The target is a DUF2487 family protein from Bacillaceae.

Target sequence: MKWTTSHIDTYLNAKEYVDTAIIPLIPIEWRSDLKGKVSMAEFTTLIVEELERQFKGRVFQILPFTYLSEESEEERVARLKKWDQHLYSGGFKHVVYITADGEWKKVEKELPDMLIWLPSLSLENMDESYAKEIIGQQMKQLLPLITNKWQEEPQEREI

Starting nanobody, numbered sequentially along the chain: QVQLVESGGGSAQPGGSLRLSCAVSGSIDGILFVGWFRQAPGKQRELVARIDSAFGDTNYADSVKGRFTISRDNGWNTVYLQSNSLKPEDSAVYYCNVLYDDEETDLLKNYWGQGTQVTVSS

All structures and binding outcomes here come from computation, not from experiment.

## Variant 1: Leu32Phe

Binder Leu32, in CDR1, packs against target Lys56. Its replacement is computed to be strongly unfavorable. No reliable pose emerges, possibly because a rigid aromatic ring is too bulky here.

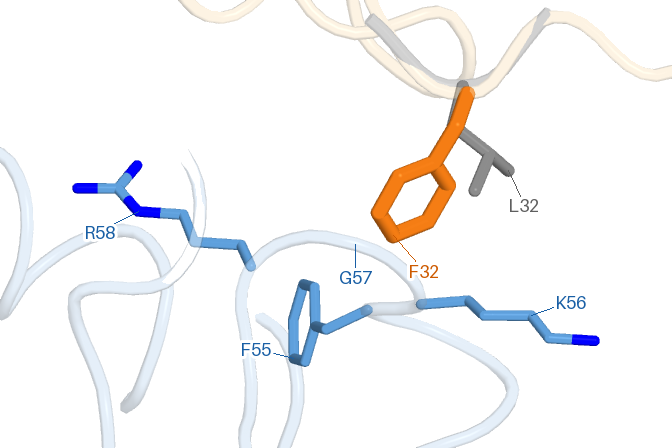
Leu32Phe overlaid on the earlier pose near target Lys56 and Gly57, with the old side chain gray, the new one orange and target residues blue. In every panel, a dashed line is a polar contact in that particular model; the text counts only contacts that most of the models share.

## Variant 2: Leu108Asn

In CDR3, Leu108 rests against target Met1, Thr10 and Lys56, and its backbone hydrogen-bonds to Thr10. The modelled interaction gets much weaker. The placement of the binder becomes uncertain; a polar amide may be a poor match for the nonpolar parts of these neighbors.

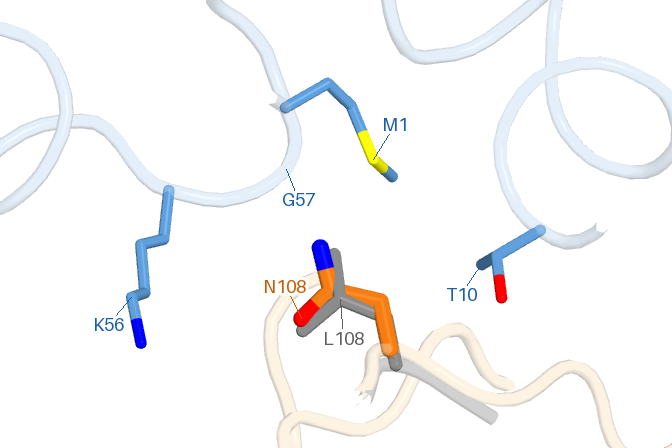
Leu108Asn beside target Met1, Thr10 and Lys56.

## Variant 3: Asp106Tyr

Asp106, also in CDR3, makes a backbone hydrogen bond to target His7. Tyrosine is computed to be unfavorable and yields no trustworthy pose. A backbone bond need not depend on the side chain, so the cost may come from added bulk or from losing negative charge near the target's lysines.

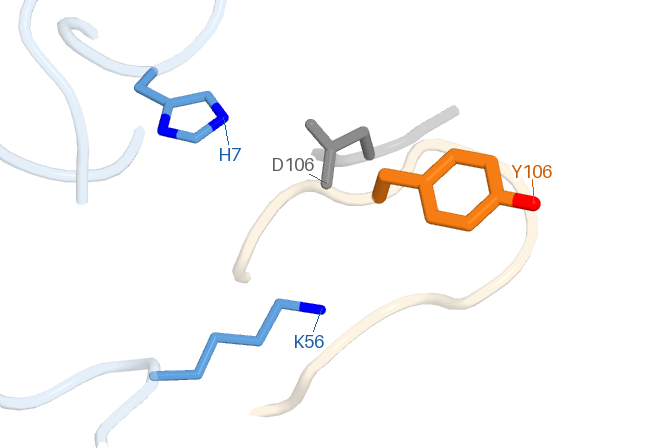
Asp106Tyr with target His7 and Lys56.

## Variant 4: Leu32Gln

This mutation puts an amide on the side chain that leans on target Lys56. The modelled interaction is essentially unchanged, and the starting design remains the incumbent. Gln32 only grazes Lys56, while binder Phe55 picks up target Thr147. A flexible, uncharged side chain of roughly leucine's size seems acceptable.

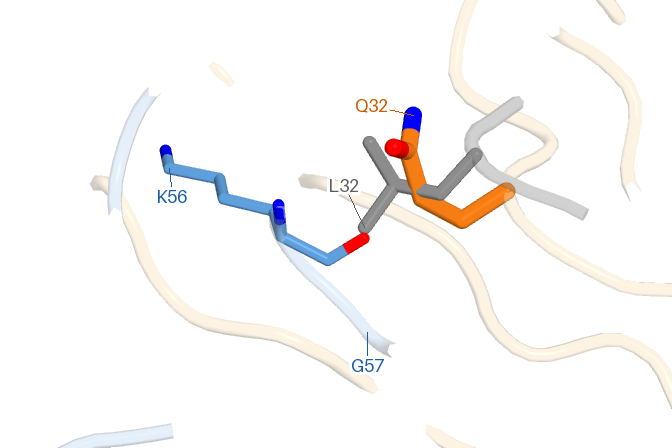
Leu32Gln near target Lys56 and Gly57.

## Variant 5: Asp57Ile

Asp57 in CDR2 forms a salt bridge with target Arg58. With isoleucine the modelled interaction gets stronger, and this variant becomes the incumbent.

Ile57 packs on Thr147 and Trp150 in a target helix. Elsewhere, binder Phe55 reaches Thr147, Lys65 pairs with target Glu153, and Leu99 meets target Ala14. Covering nonpolar helix surface is probably worth more than the salt bridge, whose partners can also be satisfied by water.

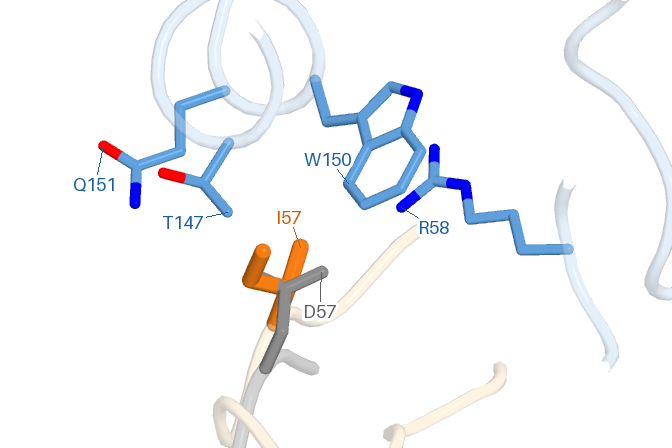
Asp57Ile among target Arg58, Thr147 and Trp150.

## Variant 6: Ile57Val + Asn59Glu + Asp101Asn + Leu108Val

In the incumbent's CDR2, Ile57 covers target Thr147 and Trp150, and Asn59 hydrogen-bonds to Arg58. In CDR3, Asp101 forms a salt bridge with target Lys56, and Leu108 touches Met1, Thr10 and Lys56. The combination is computed to be unfavorable.

Val57 loses the helix, Asn101 keeps its packing but not the salt bridge, and Val108 no longer reaches Lys56. New salt bridges from Glu59 to target Arg58 and from Asp106 to target Lys2 apparently fail to compensate, though no single mutation can be blamed.

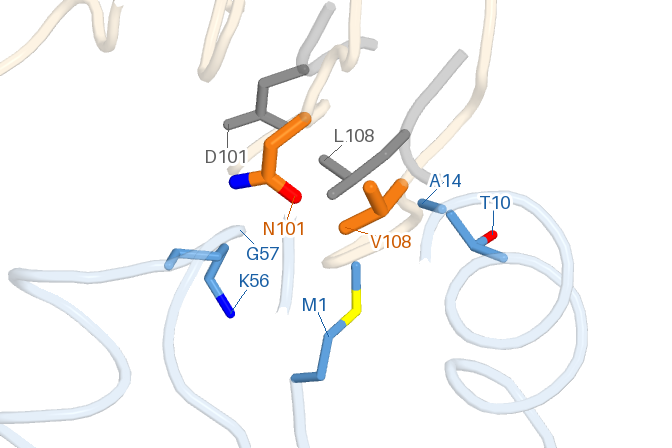
Leu108Val and Asp101Asn near target Met1, Thr10 and Lys56.

## Variant 7: Phe55Val + Asn59Tyr

Binder Phe55 in CDR2 lies against the target's own Phe55 and Thr147, while Asn59 bonds to target Arg58. Here the modelled interaction gets far weaker. Val55 retains only Thr147, and Tyr59 finds no lasting partner. Losing the aromatic contact, the hydrogen bond or both could account for this.

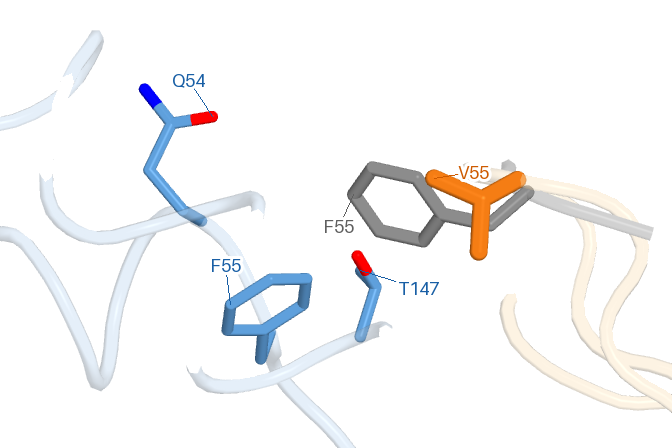
Binder Phe55Val facing target Phe55 and Thr147.

## Variant 8: Leu108Ser

Serine replaces the leucine that contacts target Met1, Thr10 and Lys56. The mutation is computed to be unfavorable. Ser108 merely brushes Met1 and Thr10, although binder Leu107 gains target His7. As with asparagine, a polar group seems ill suited to this spot.

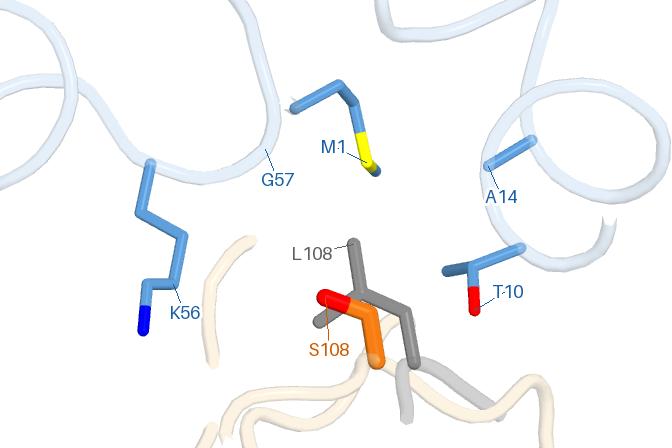
Leu108Ser with target Met1, Thr10 and Lys56.

## Variant 9: Leu32Asp

In the incumbent, Leu32 makes only glancing contact with target Lys56 and Gly57. Aspartate makes the modelled interaction much weaker, and no dependable pose is found. Despite the nearby lysine, a short carboxylate may lose its surrounding water without reaching a partner.

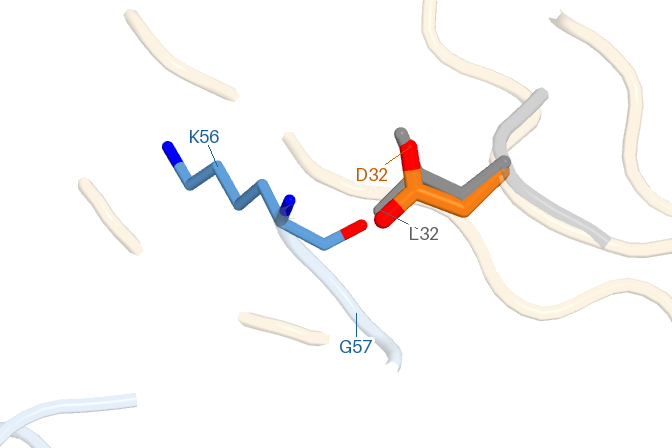
Leu32Asp overlaid on the earlier pose beside target Lys56 and Gly57.

## Variant 10: Asn110Thr

Asn110 in CDR3 hydrogen-bonds to the backbone of target Asn13. Threonine is computed to be favorable and is carried forward. Thr110 only skims Asn13 and Ala14, while Ile57 loses target Trp150 and Leu99 loses Ala14. These contacts do not explain the gain.

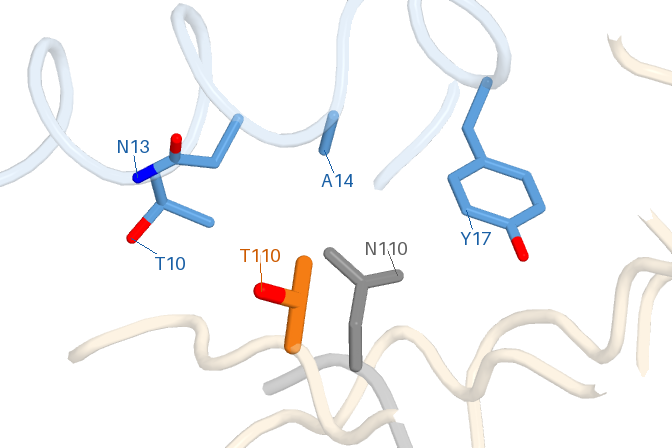
Asn110Thr near target Asn13 and Ala14.

## Variant 11: Ser53Ala + Tyr100Trp + Leu108Ala + Lys109Tyr

Ser53 in CDR2 and Tyr100 in CDR3 have no persistent target contact. Leu108 has its packing on target Met1, Thr10 and Lys56 and its backbone bond to Thr10, which Lys109 touches lightly. The modelled interaction gets stronger, and all four mutations enter the incumbent.

Ala53 and Trp100 stay clear of the target, and Tyr109 remains marginal. Ala108 gives up the packing but keeps the backbone bond. Meanwhile, Asp106 gains a salt bridge to target Lys2, and Thr110 settles onto Asn13 and Ala14. CDR3 may sit better as a whole, but the credit cannot be divided. Leucine's bulk at 108 appears dispensable in this setting.

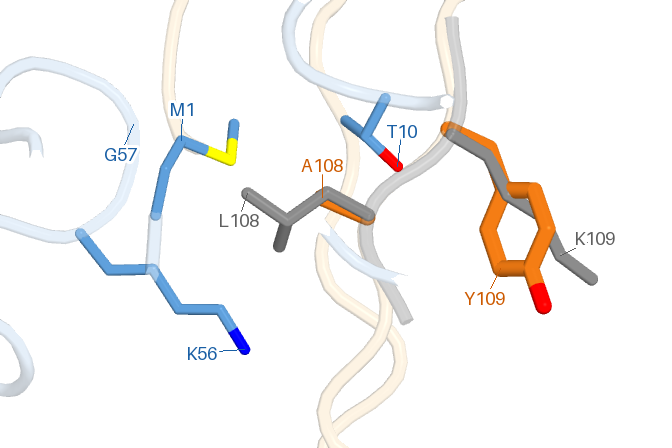
Leu108Ala and Lys109Tyr near target Met1, Thr10 and Lys56.

## Variant 12: Asp52Met + Phe55Tyr

Within CDR2, Asp52 has no stable partner on the target, and binder Phe55 packs on target Phe55 and Thr147. The pair is computed to be favorable and gives a new incumbent.

Met52 extends to target Arg58 and Trp150, and Tyr55 preserves the ring's contacts. The Lys65 salt bridge to target Glu153 and the Asp106 backbone bond to target His7 disappear. Methionine's added nonpolar packing is a plausible cause of the gain, although neither mutation is tried alone.

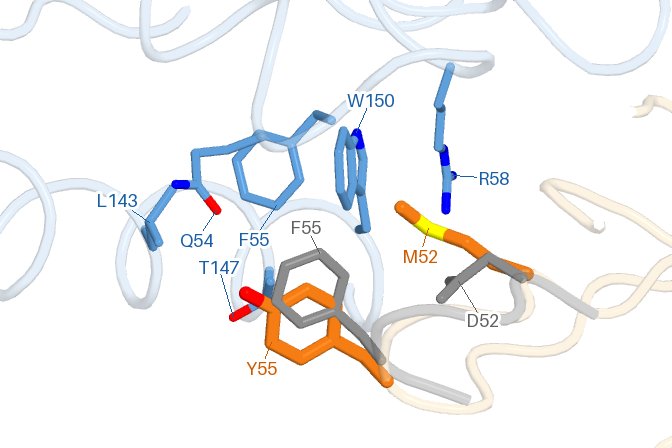
Asp52Met and Phe55Tyr with target Phe55, Arg58, Thr147 and Trp150.

## Variant 13: Asn59Glu

Binder Asn59 now sits at the fringe of target Arg58 and Trp150. Glutamate is computed to be about neutral, so the incumbent stands. Glu59 forms a salt bridge with Arg58 but also approaches the negatively charged target Asp19, and the two effects may cancel. The Asp106 backbone bond shifts from target Lys56 to His7.

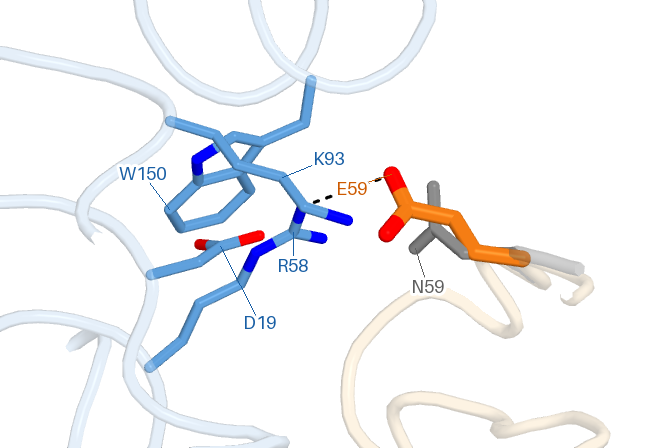
Asn59Glu near target Asp19, Arg58 and Trp150.

## Variant 14: Leu32Val

Leu32, packed against target Lys56, is shortened to valine. The modelled interaction gets far weaker, with no well-defined pose. Since glutamine is tolerated earlier and phenylalanine and aspartate are not, shape and reach seem to matter more than hydrophobicity alone. Valine's branch next to the backbone might also disturb CDR1.

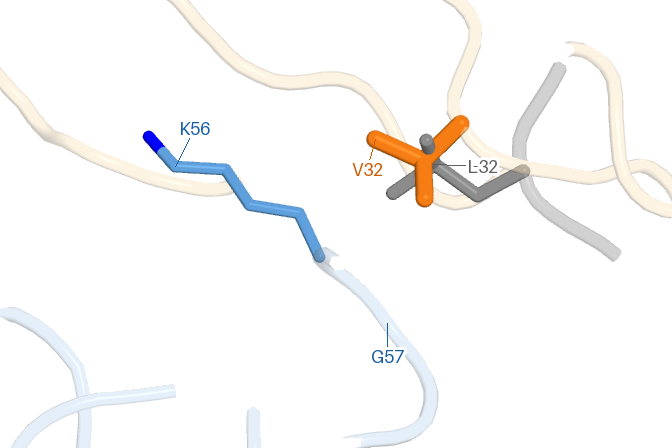
Leu32Val beside target Lys56 and Gly57.

## Variant 15: Phe33His + Arg50Leu + Leu99Arg + Tyr109Asp

Phe33 in CDR1 packs on target Tyr17, Gly57 and Arg58. Arg50 in CDR2 lies against Tyr17, hydrogen-bonds to the backbone of Glu16 and Tyr17, and forms a salt bridge with Asp19. In CDR3, Leu99 covers target Ala14, Tyr17 and Gly57, and Tyr109 grazes Thr10. Together the mutations are computed to be strongly unfavorable.

The binder adopts a different pose. His33 just reaches target Gln54, Arg99 skims Lys56 and Gly57, and Leu50 and Asp109 hold nothing consistently. Dismantling the cluster around Tyr17 probably removes an anchor, though the individual costs are unknown.

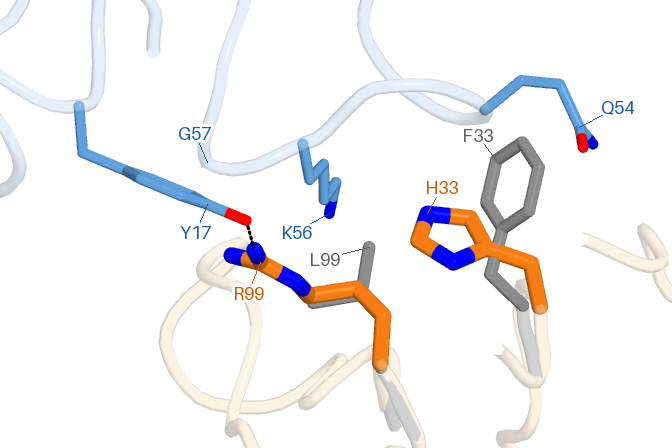
Leu99Arg and Phe33His, with the old binder overlaid on the new pose, near target Tyr17, Gln54, Lys56 and Gly57.

## Variant 16: Ala53Ser

This mutation restores the original serine at a CDR2 position with no regular target contact. The modelled interaction stays about the same, and alanine is retained. Ser53 also stays off the target, suggesting that Ser53Ala contributes little to variant 11.

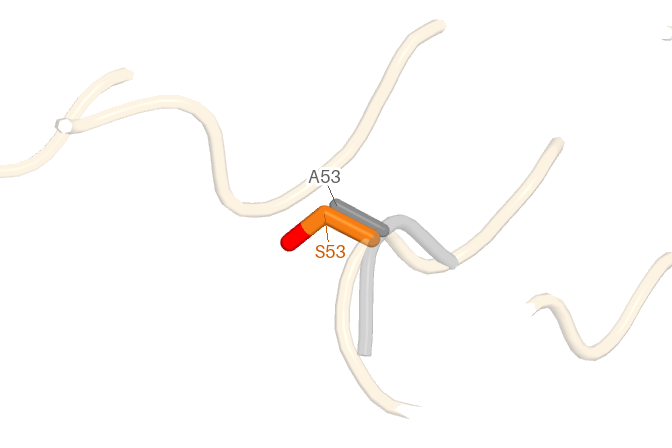
Ala53Ser, with no target residue close enough to be drawn.

## The overall best design

Variant 12 is best overall, carrying Asp52Met + Ser53Ala + Phe55Tyr + Asp57Ile + Tyr100Trp + Leu108Ala + Lys109Tyr + Asn110Thr. Its modelled interaction is far stronger than the starting design's, and its interface is predicted with confidence.

Final sequence: QVQLVESGGGSAQPGGSLRLSCAVSGSIDGILFVGWFRQAPGKQRELVARIMAAYGITNYADSVKGRFTISRDNGWNTVYLQSNSLKPEDSAVYYCNVLWDDEETDLAYTYWGQGTQVTVSS

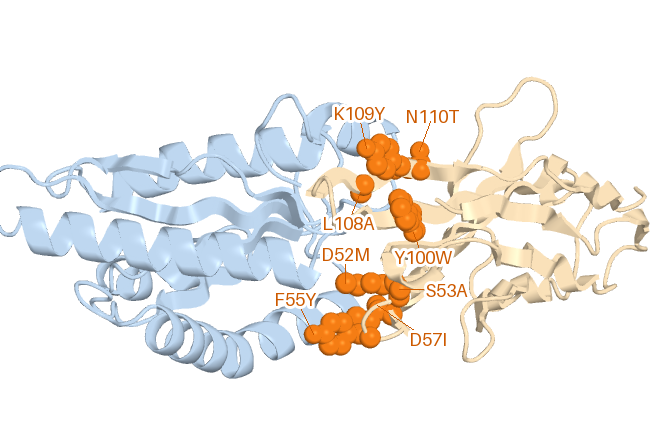
The final complex, with the target pale blue, the binder pale orange and side chains that differ from the start as orange spheres.

## What the predictions favor

The predictions favor enclosing target Tyr17 with nonpolar binder residues Phe33, Phe37 and Leu99, supported by hydrogen bonds from Gly35, Asn97 and Arg50, which also pairs with target Asp19. In CDR2, they favor an aromatic ring at 55 against target Phe55 and Thr147, and substantial nonpolar side chains, here Met52 and Ile57, against Trp150 and its neighbors.

Along CDR3, the preferred design sets Asp101 and Asp106 against target Lys56, with Asp106 also reaching Lys2. Leu107 packs on target Ser6 and His7, and Thr110 on Asn13. Position 108 suits leucine, or alanine alongside its accompanying mutations, with a backbone bond to target Thr10.

Binder position 32 is best left as leucine, though glutamine is tolerated. The predictions argue against phenylalanine, valine or aspartate there, asparagine or serine at 108, tyrosine at 106, and wholesale changes around target Tyr17. An acid aimed at target Arg58 offers little predicted benefit compared with packing on the neighboring helix.